# Working through a minibinder against a nucleotidyltransferase

The starting design is an 87-residue helical minibinder that rests its first helix, parts of its fourth and nearby loops against a nucleotidyltransferase from the Terrabacteria group. Every structure and outcome here is computed, and nothing about binding has been measured.

Target: MQYQNEAIDFLNDIHKAGVRYLLIGRRSIIAYGGPVQTMDYDIYVDNGSENLDLLFKIAKKYSLIPNKSKAKIKKHFMFKLENDVAVDVFCPKFFSIGKGKKMSFAQLYDRRNVATGEKGFTVNLPAIDDLIALKKLGSRPKDLEDIQYLEGLKQIKGK

Starting design: SERDETARDIMFFFRNMGNGNPDLLTEAERRVWEAVNGIRKSGGFNELSAEQREQGIVAFRSILEDLPDEDHPLRQLAALALEVLEQ

Modelled complex:
């Protein structure tokens, strides 16, 4: 089963367990049908203590060990779940999106798009507008490419 | 080391989530961006001169006064940068 890796199985299990998360980064663009490739796994999670405990319980099944204590995570904005691979986990309570406006995890989660693929694999995605806003926080050329794709998708879908 | 790990996390978050266009930031937020970007341009926390380190400490302390929301991720970034500089 070389084409199915433990990070994908991990994501499926956290979804089934009710972990409050959103798939972000380039893998979220792939989930929206984008013509990009990545080896990375990036998630945005609710940093509430109960949510983190549930996340860590599932991660332990995969030997994915957090690189920071829960206490340290509360004062930080990211950590990694790692073994031979890594899942980058972002956990700020909100992002500043300019001119004093903020975008919280709860707001993105409430607007999430739940995508279902083959064999019942299900993933939480930010809504297209929210994912555009998240990509605007980055300044890399690939972020601009991803924004252009999402803007085009939004026009086609009428959203 | 824990210090070096924190320094790397600051740069990773800055590059990926640090509001890549500083013109969209409030003045207080932009000060964080400018201070961290200055460290990045100097080659990182370990490449700062003693004078640059002192200037950074002063800048981040001032930023923390101007950005009092402890839940703000750019304030958290600034606080961690100050910790690295003071070590």
């Amino acid at each position: 089963m070389q084409y199915q890796n433990e990070a994908i199985d991990f994501l499926n299990d956290i979804h089934k367990a009710g972990v409050r998360y959103l798939l972000i980064g380039r893998r979220s663009i792939i989930a929206y049908g984008g013509p990009v490739q990545t080896m990375d796994y990036d998630i945005y999670v609710d940093n509430g203590s109960e949510n983190l405990d549930l996340l860590f319980k599932i991660a332990k099944k995969y030997s994915l060990i957090p690189n920071k204590s829960k206490a340290k995570i509360k004062k930080h904005f990211m950590f990694k779940l790692e073994n031979d691979v890594a899942v980058d986990v972002f956990c700020p309570k909100f992002f500043s999106i300019g001119k004093g406006k903020k975008m919280s995890f709860a707001q993105l989660y409430d607007r999430r798009n739940v995508a279902t693929g083959e064999k019942g694999f299900t993933v939480n995605l930010p809504a297209i507008d929210d994912l555009i806003a998240l990509k605007k926080l980055g300044s890399r050329p690939k972020d601009l490419e991803d924004i252009q794709y999402l803007e085009g998708l939004k026009q086609i879908k009428g959203k | 080391s824990e210090r070096d790990e924190t320094a790397r996390d600051i740069m990773f978050f800055f590059r990926n989530m640090g509001n890549g266009n500083p013109d969209l930031l409030t003045e207080a937020e932009r000060r964080v961006w400018e201070a961290v970007n200055g460290i990045r341009k100097s080659g990182g926390f370990n490449e700062l001169s003693a004078e640059q380190r002192e200037q950074g400490i002063v800048a981040f302390r001032s930023i923390l006064e101007d950005l009092p929301d402890e839940d703000h991720p750019l304030r958290q970034l600034a606080a961690l940068a100050l910790e690295v500089l003071e070590q």

On binder helix 1, F12, F13 and M17 cover a hydrophobic patch made of the target's F77, M78, F90 and F95. Earlier in that helix, E2 and D9 form salt bridges with the target's K72 and K68, while N16, further along, hydrogen-bonds to the target's R140. The following loop makes backbone hydrogen bonds to the target's L137 and K99. From helix 4, binder P73, L77 and L80 lie against the target's P92, F94, H76 and F77. All mutations below are in the binder.

## Step 1

How does the starting design respond to F13I+G20T?

It ranks lower, and neither mutation is kept. On helix 1, F13 lies against the target's F77, F90 and F95; isoleucine touches F77 and M78 but misses the other rings. In the loop, threonine at 20 only grazes the target's L137 and G138, and glycine's backbone hydrogen bond to L137 is gone. Either the reduced aromatic packing or the loss of glycine's backbone freedom could be responsible.

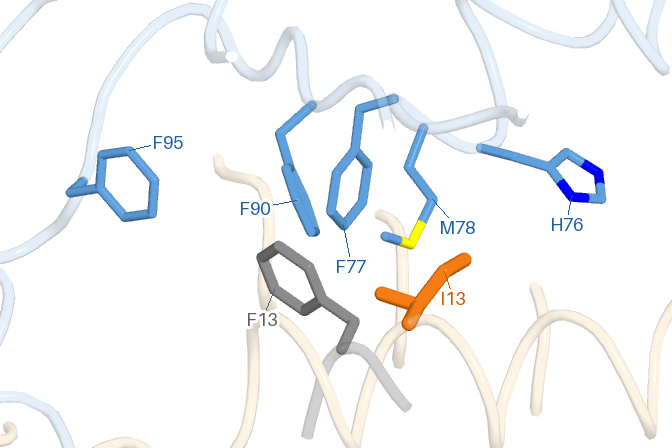
F13I beside target F77, M78, F90 and F95, with the old side chain gray, the new one orange and the target's residues blue. In every panel, a dashed line is a polar contact in that particular model; the text counts only contacts that most of the models share.

## Step 2

What does D9G do to the starting design?

The mutation is expected to reduce affinity sharply and is dropped. Glycine has no carboxylate to pair with the target's K68, and it tends to loosen helices. The variant has no reliably predicted binding arrangement, so charge and helix stability both remain possible explanations.

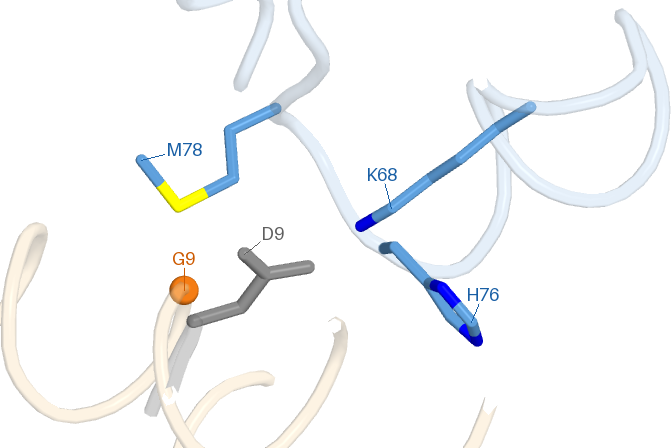
D9G near target K68, H76 and M78.

## Step 3

What happens with R15E+M17F, both on helix 1?

The modelled interaction gets stronger, and this becomes the best design so far. R15 only brushes the target's G138 and S139, whereas glutamate forms a salt bridge with the target's R140, although binder N16 gives up its hydrogen bond to that arginine. At 17, phenylalanine keeps methionine's contacts with the target's F90 and F95 and adds I24 and L137. A broad, rigid ring plausibly fills this hydrophobic site better, but the pair cannot show which mutation deserves the credit.

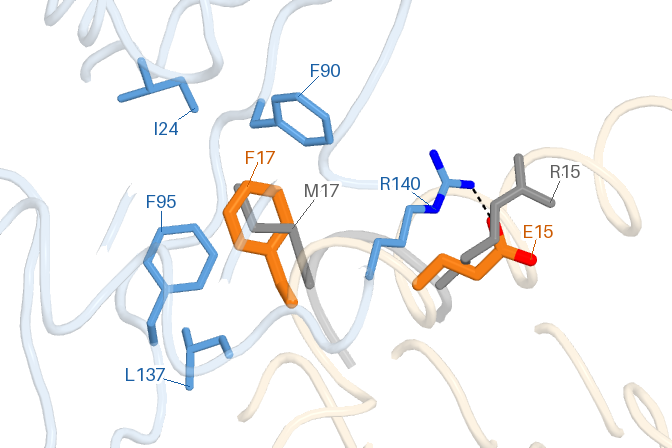
R15E+M17F with target I24, F90, F95, L137 and R140.

## Step 4

Building on R15E+M17F, how does F13A+E29Q fare?

It ranks far worse and is set aside. Alanine retains only the target's F77, leaving M78, F90 and F95 untouched from this position. On helix 2, glutamine at 29 loses glutamate's hydrogen bond to the target's S96. Stripping a ring from the middle of the hydrophobic patch is a likely cost, though the polar change may contribute.

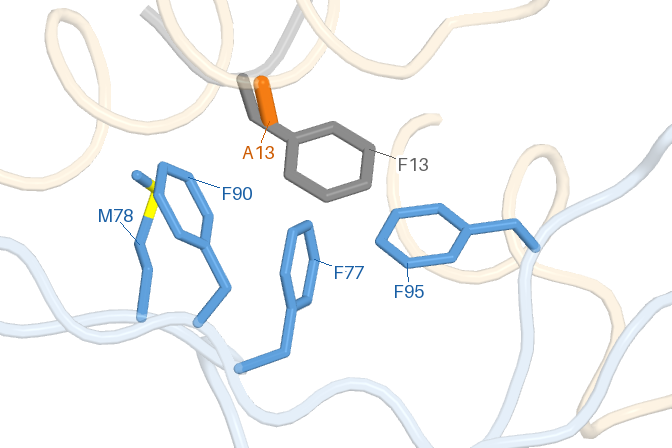
F13A with target F77, M78, F90 and F95.

## Step 5

Where does L24M+L77P land against the best design so far?

It underperforms in silico, so both leucines stay. In the loop, methionine at 24 preserves the backbone hydrogen bond to the target's K99 and also touches G98. Proline at 77 still meets the target's F77, but nearby binder H72 loses the target's F94 as neighboring contacts shift. Proline lacks a backbone NH and may distort helix 4, an inference this pair cannot confirm.

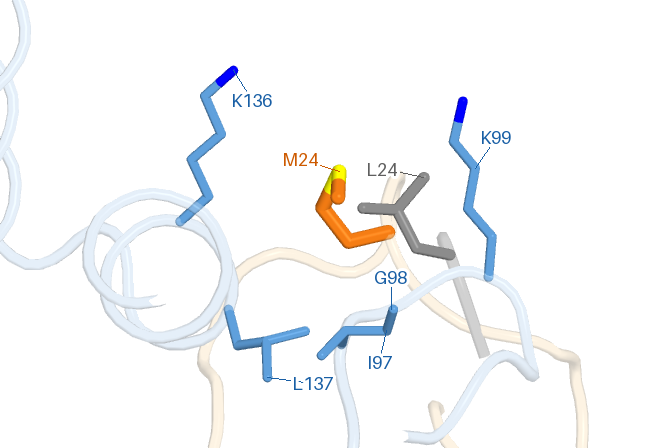
L24M near target I97, G98, K99, K136 and L137.

## Step 6

What comes of lengthening two acidic side chains with D9E+D71E?

The ranking is about the same, and the aspartates remain. E9 keeps the salt bridge to the target's K68 and the packing against M78, while E71, in the loop before helix 4, still pairs with the target's K93. Flexible lysines can probably accommodate either length of acid.

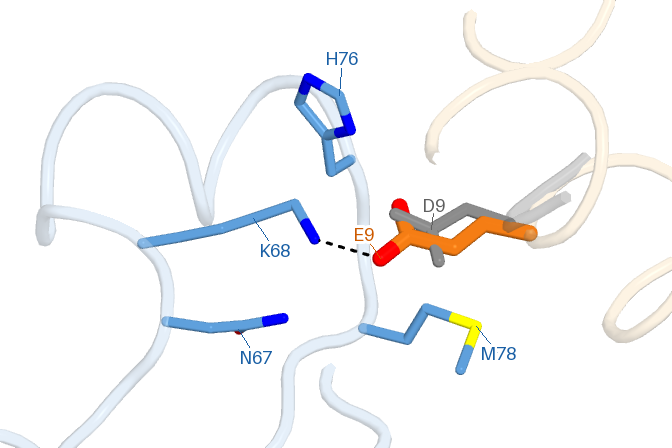
D9E with target N67, K68, H76 and M78.

## Step 7

How does the best design so far take F17Q+L80I?

The modelled interaction gets much weaker, and the pair is discarded. Glutamine at 17 still touches the target's F90 and F95 but loses I24 and L137, and binder N16 and N19 lose backbone hydrogen bonds to the target's G138 and L137. Isoleucine at 80, on helix 4, keeps leucine's partners, the target's H76 and F77. Suspicion therefore falls mainly on placing a polar amide in a hydrophobic site.

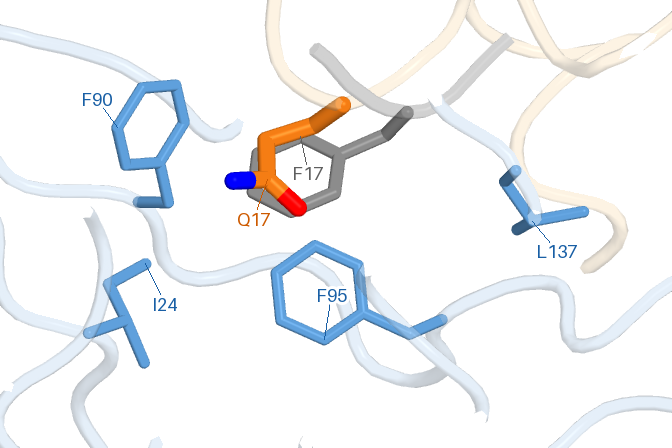
F17Q with target I24, F90, F95 and L137.

## Step 8

What is the effect of E70P, in the loop before helix 4?

Predicted affinity is essentially unchanged, and the mutation is not adopted. Neither residue makes a lasting contact with the target. Binder E15 loses its salt bridge to the target's R140 as N16 regains its hydrogen bond there. The same exchange occurs in step 6, suggesting that these arrangements are roughly interchangeable.

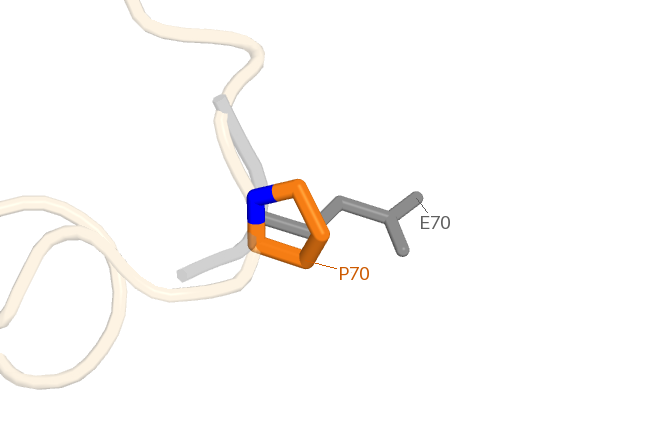
E70P, with no target residue close enough to be drawn.

## Step 9

How does F17M+N19E compare with the best design so far?

It ranks worse and is not carried forward. Restoring methionine at 17 keeps the target's F90 and F95 but surrenders I24 and L137. In the loop, glutamate at 19 maintains asparagine's hydrogen bond to the target's S139 but loses the backbone hydrogen bond to L137. Both positions thus let go of L137, and either could account for the decline.

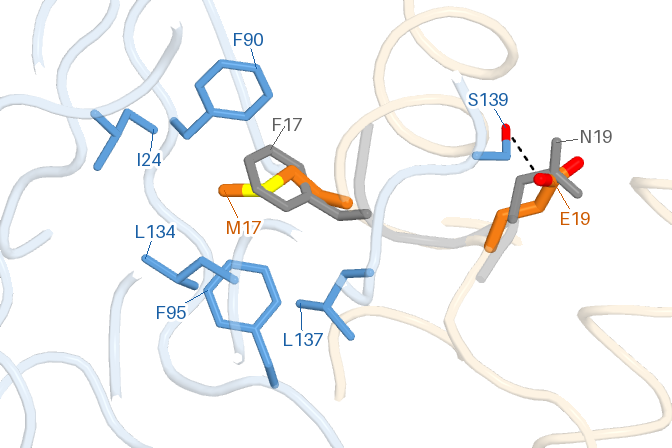
F17M+N19E with target I24, F90, F95, L134, L137 and S139.

## Step 10

What follows from N16R on helix 1?

It is expected to enhance affinity, and it joins R15E+M17F in the best design so far. Arginine keeps the backbone hydrogen bond to the target's G138, reaches D42 to form a salt bridge, and packs against F90 and R140. Its long chain and charged tip suit a site where an acid lies beside a ring. These gains apparently outweigh both the like charge of the target's R140 and the loss of binder E15's salt bridge to it.

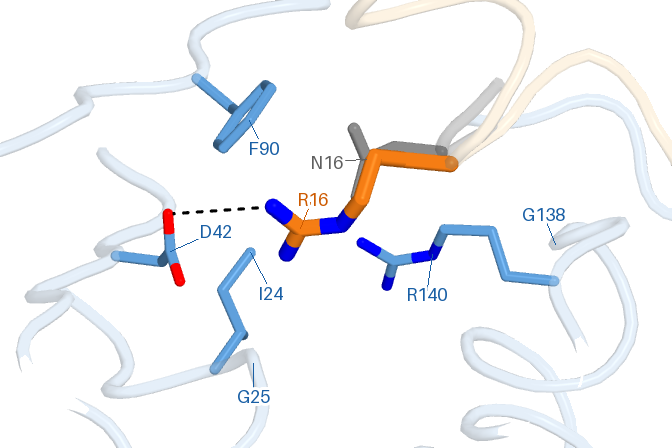
N16R with target I24, G25, D42, F90, G138 and R140.

## Step 11

With R16 in place, what does F17R+E29F do?

The variant ranks far lower and is dropped. No dependable complex is predicted, so its contacts cannot be read. Arginine would put a charge where F17 meets the target's F90, F95 and L137, and phenylalanine at 29 cannot supply the side-chain hydrogen bond to the target's S96. Either could be disruptive.

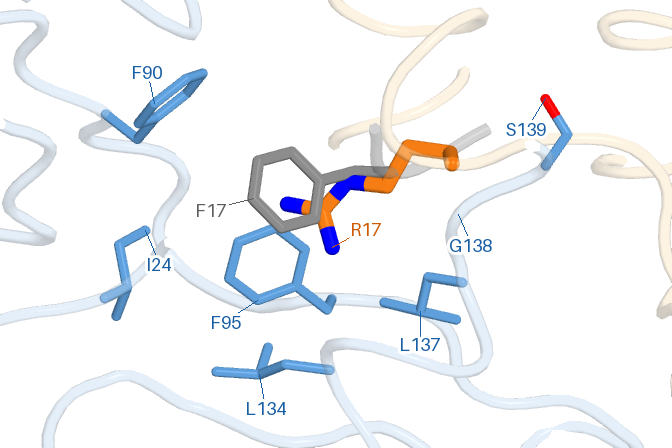
F17R, with the variant laid onto the earlier design's pose, near target I24, F90, F95, L134 and L137.

## Step 12

How does L77F on helix 4 turn out?

The modelled interaction gets weaker, so leucine stays. The new ring contacts the target's M78 instead of the target's F77, and binder L80 loses that phenylalanine too. Helix 1 makes new contacts with the target's H76 but loses those with N67 and D88. The larger side chain seems to rearrange the packing unfavorably, even though it is hydrophobic.

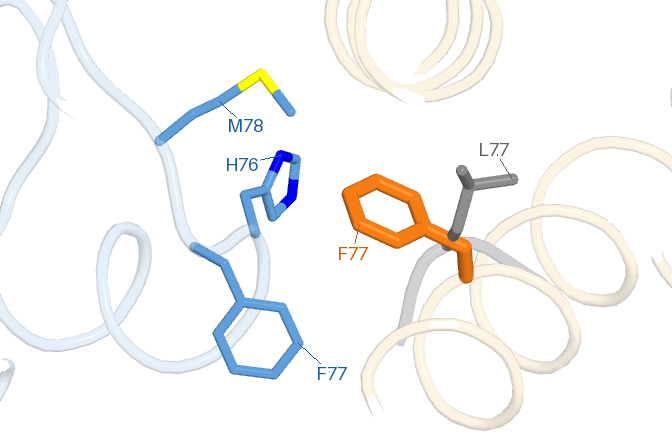
Binder L77F with target H76, F77 and M78.

## Step 13

What does F12L on helix 1 change?

It ranks about level with the best design so far, which keeps F12. Leucine still packs against the target's M78 and F90 and gives up only D88. Hydrophobic bulk appears sufficient here, without an aromatic ring.

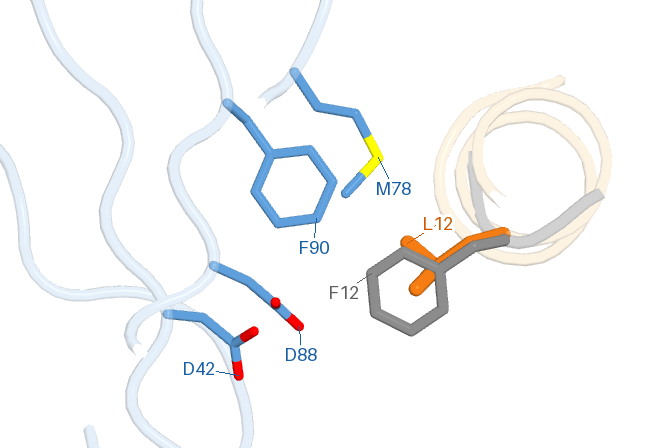
F12L with target D42, M78, D88 and F90.

## Step 14

What results from the hydrophobic pair E15F+N19L?

It underperforms badly in silico and is discarded. Phenylalanine at 15 preserves the backbone-mediated hydrogen bonds to the target's S139 but finds no new packing. Leucine at 19 touches S139 and loses both packing and the backbone hydrogen bond with the target's L137. This edge may suit polar side chains better, although the contacts do not fully explain so large a drop.

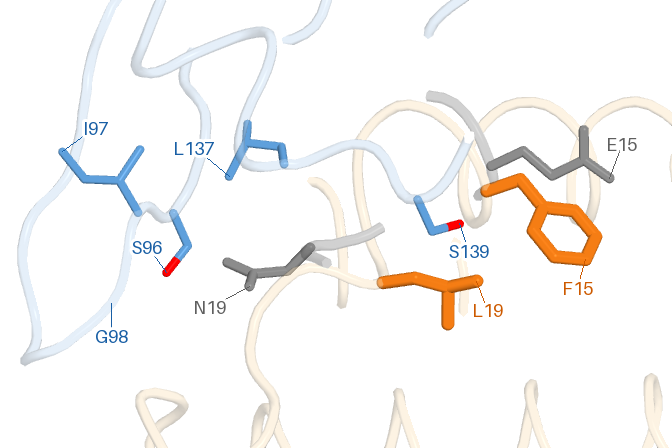
E15F+N19L with target S96, I97, G98, L137 and S139.

## Step 15

How does D9N+F17L fare against the best design so far?

It ranks much worse, and neither mutation is kept. Neutral asparagine retains packing on the target's M78 but loses the K68 salt bridge, consistent with a role for charge in steps 2 and 6. Leucine at 17 keeps the target's F90 and F95 while trading L137 for L134. Binder R16 also loses the target's D42 and F90, so the damage cannot be pinned on one position.

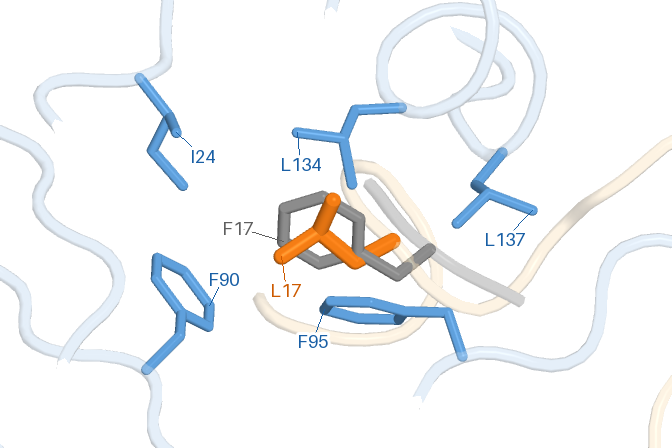
F17L with target I24, F90, F95, L134 and L137.

## What this target wants from a binder

The overall best design carries R15E+N16R+M17F. It ranks far higher than the start, and its interface is predicted with confidence.

Final design: SERDETARDIMFFFERFGNGNPDLLTEAERRVWEAVNGIRKSGGFNELSAEQREQGIVAFRSILEDLPDEDHPLRQLAALALEVLEQ

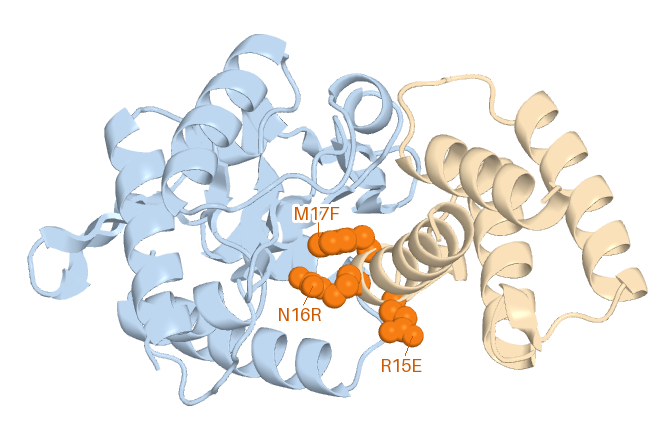
The whole final complex, with the target pale blue, the binder pale orange and the side chains that differ from the start as orange spheres.

The predictions favor a hydrophobic core on binder helix 1, with phenylalanines at 13 and 17 covering the target's F77, F90, F95 and L137. Every variant replacing either ring ranks lower, though each also carries another mutation. Binder position 12 accepts phenylalanine or leucine, while 77 prefers leucine to phenylalanine.

Around that core, the predictions favor an acid at binder position 9 for the target's K68 and arginine at 16 for the target's D42, the only gain traced to a single mutation. Either acid serves at 71, facing the target's K93. The salt bridge from binder E15 appears dispensable. With less certainty, the results support keeping binder N19 and G20 against the target's L137, and E29 against the target's S96.

The changes to avoid, by these predictions, are removing the charge at binder position 9, shrinking 13, making 17 smaller or polar, making 15 and 19 both hydrophobic, and enlarging 77 or, more tentatively, placing proline there.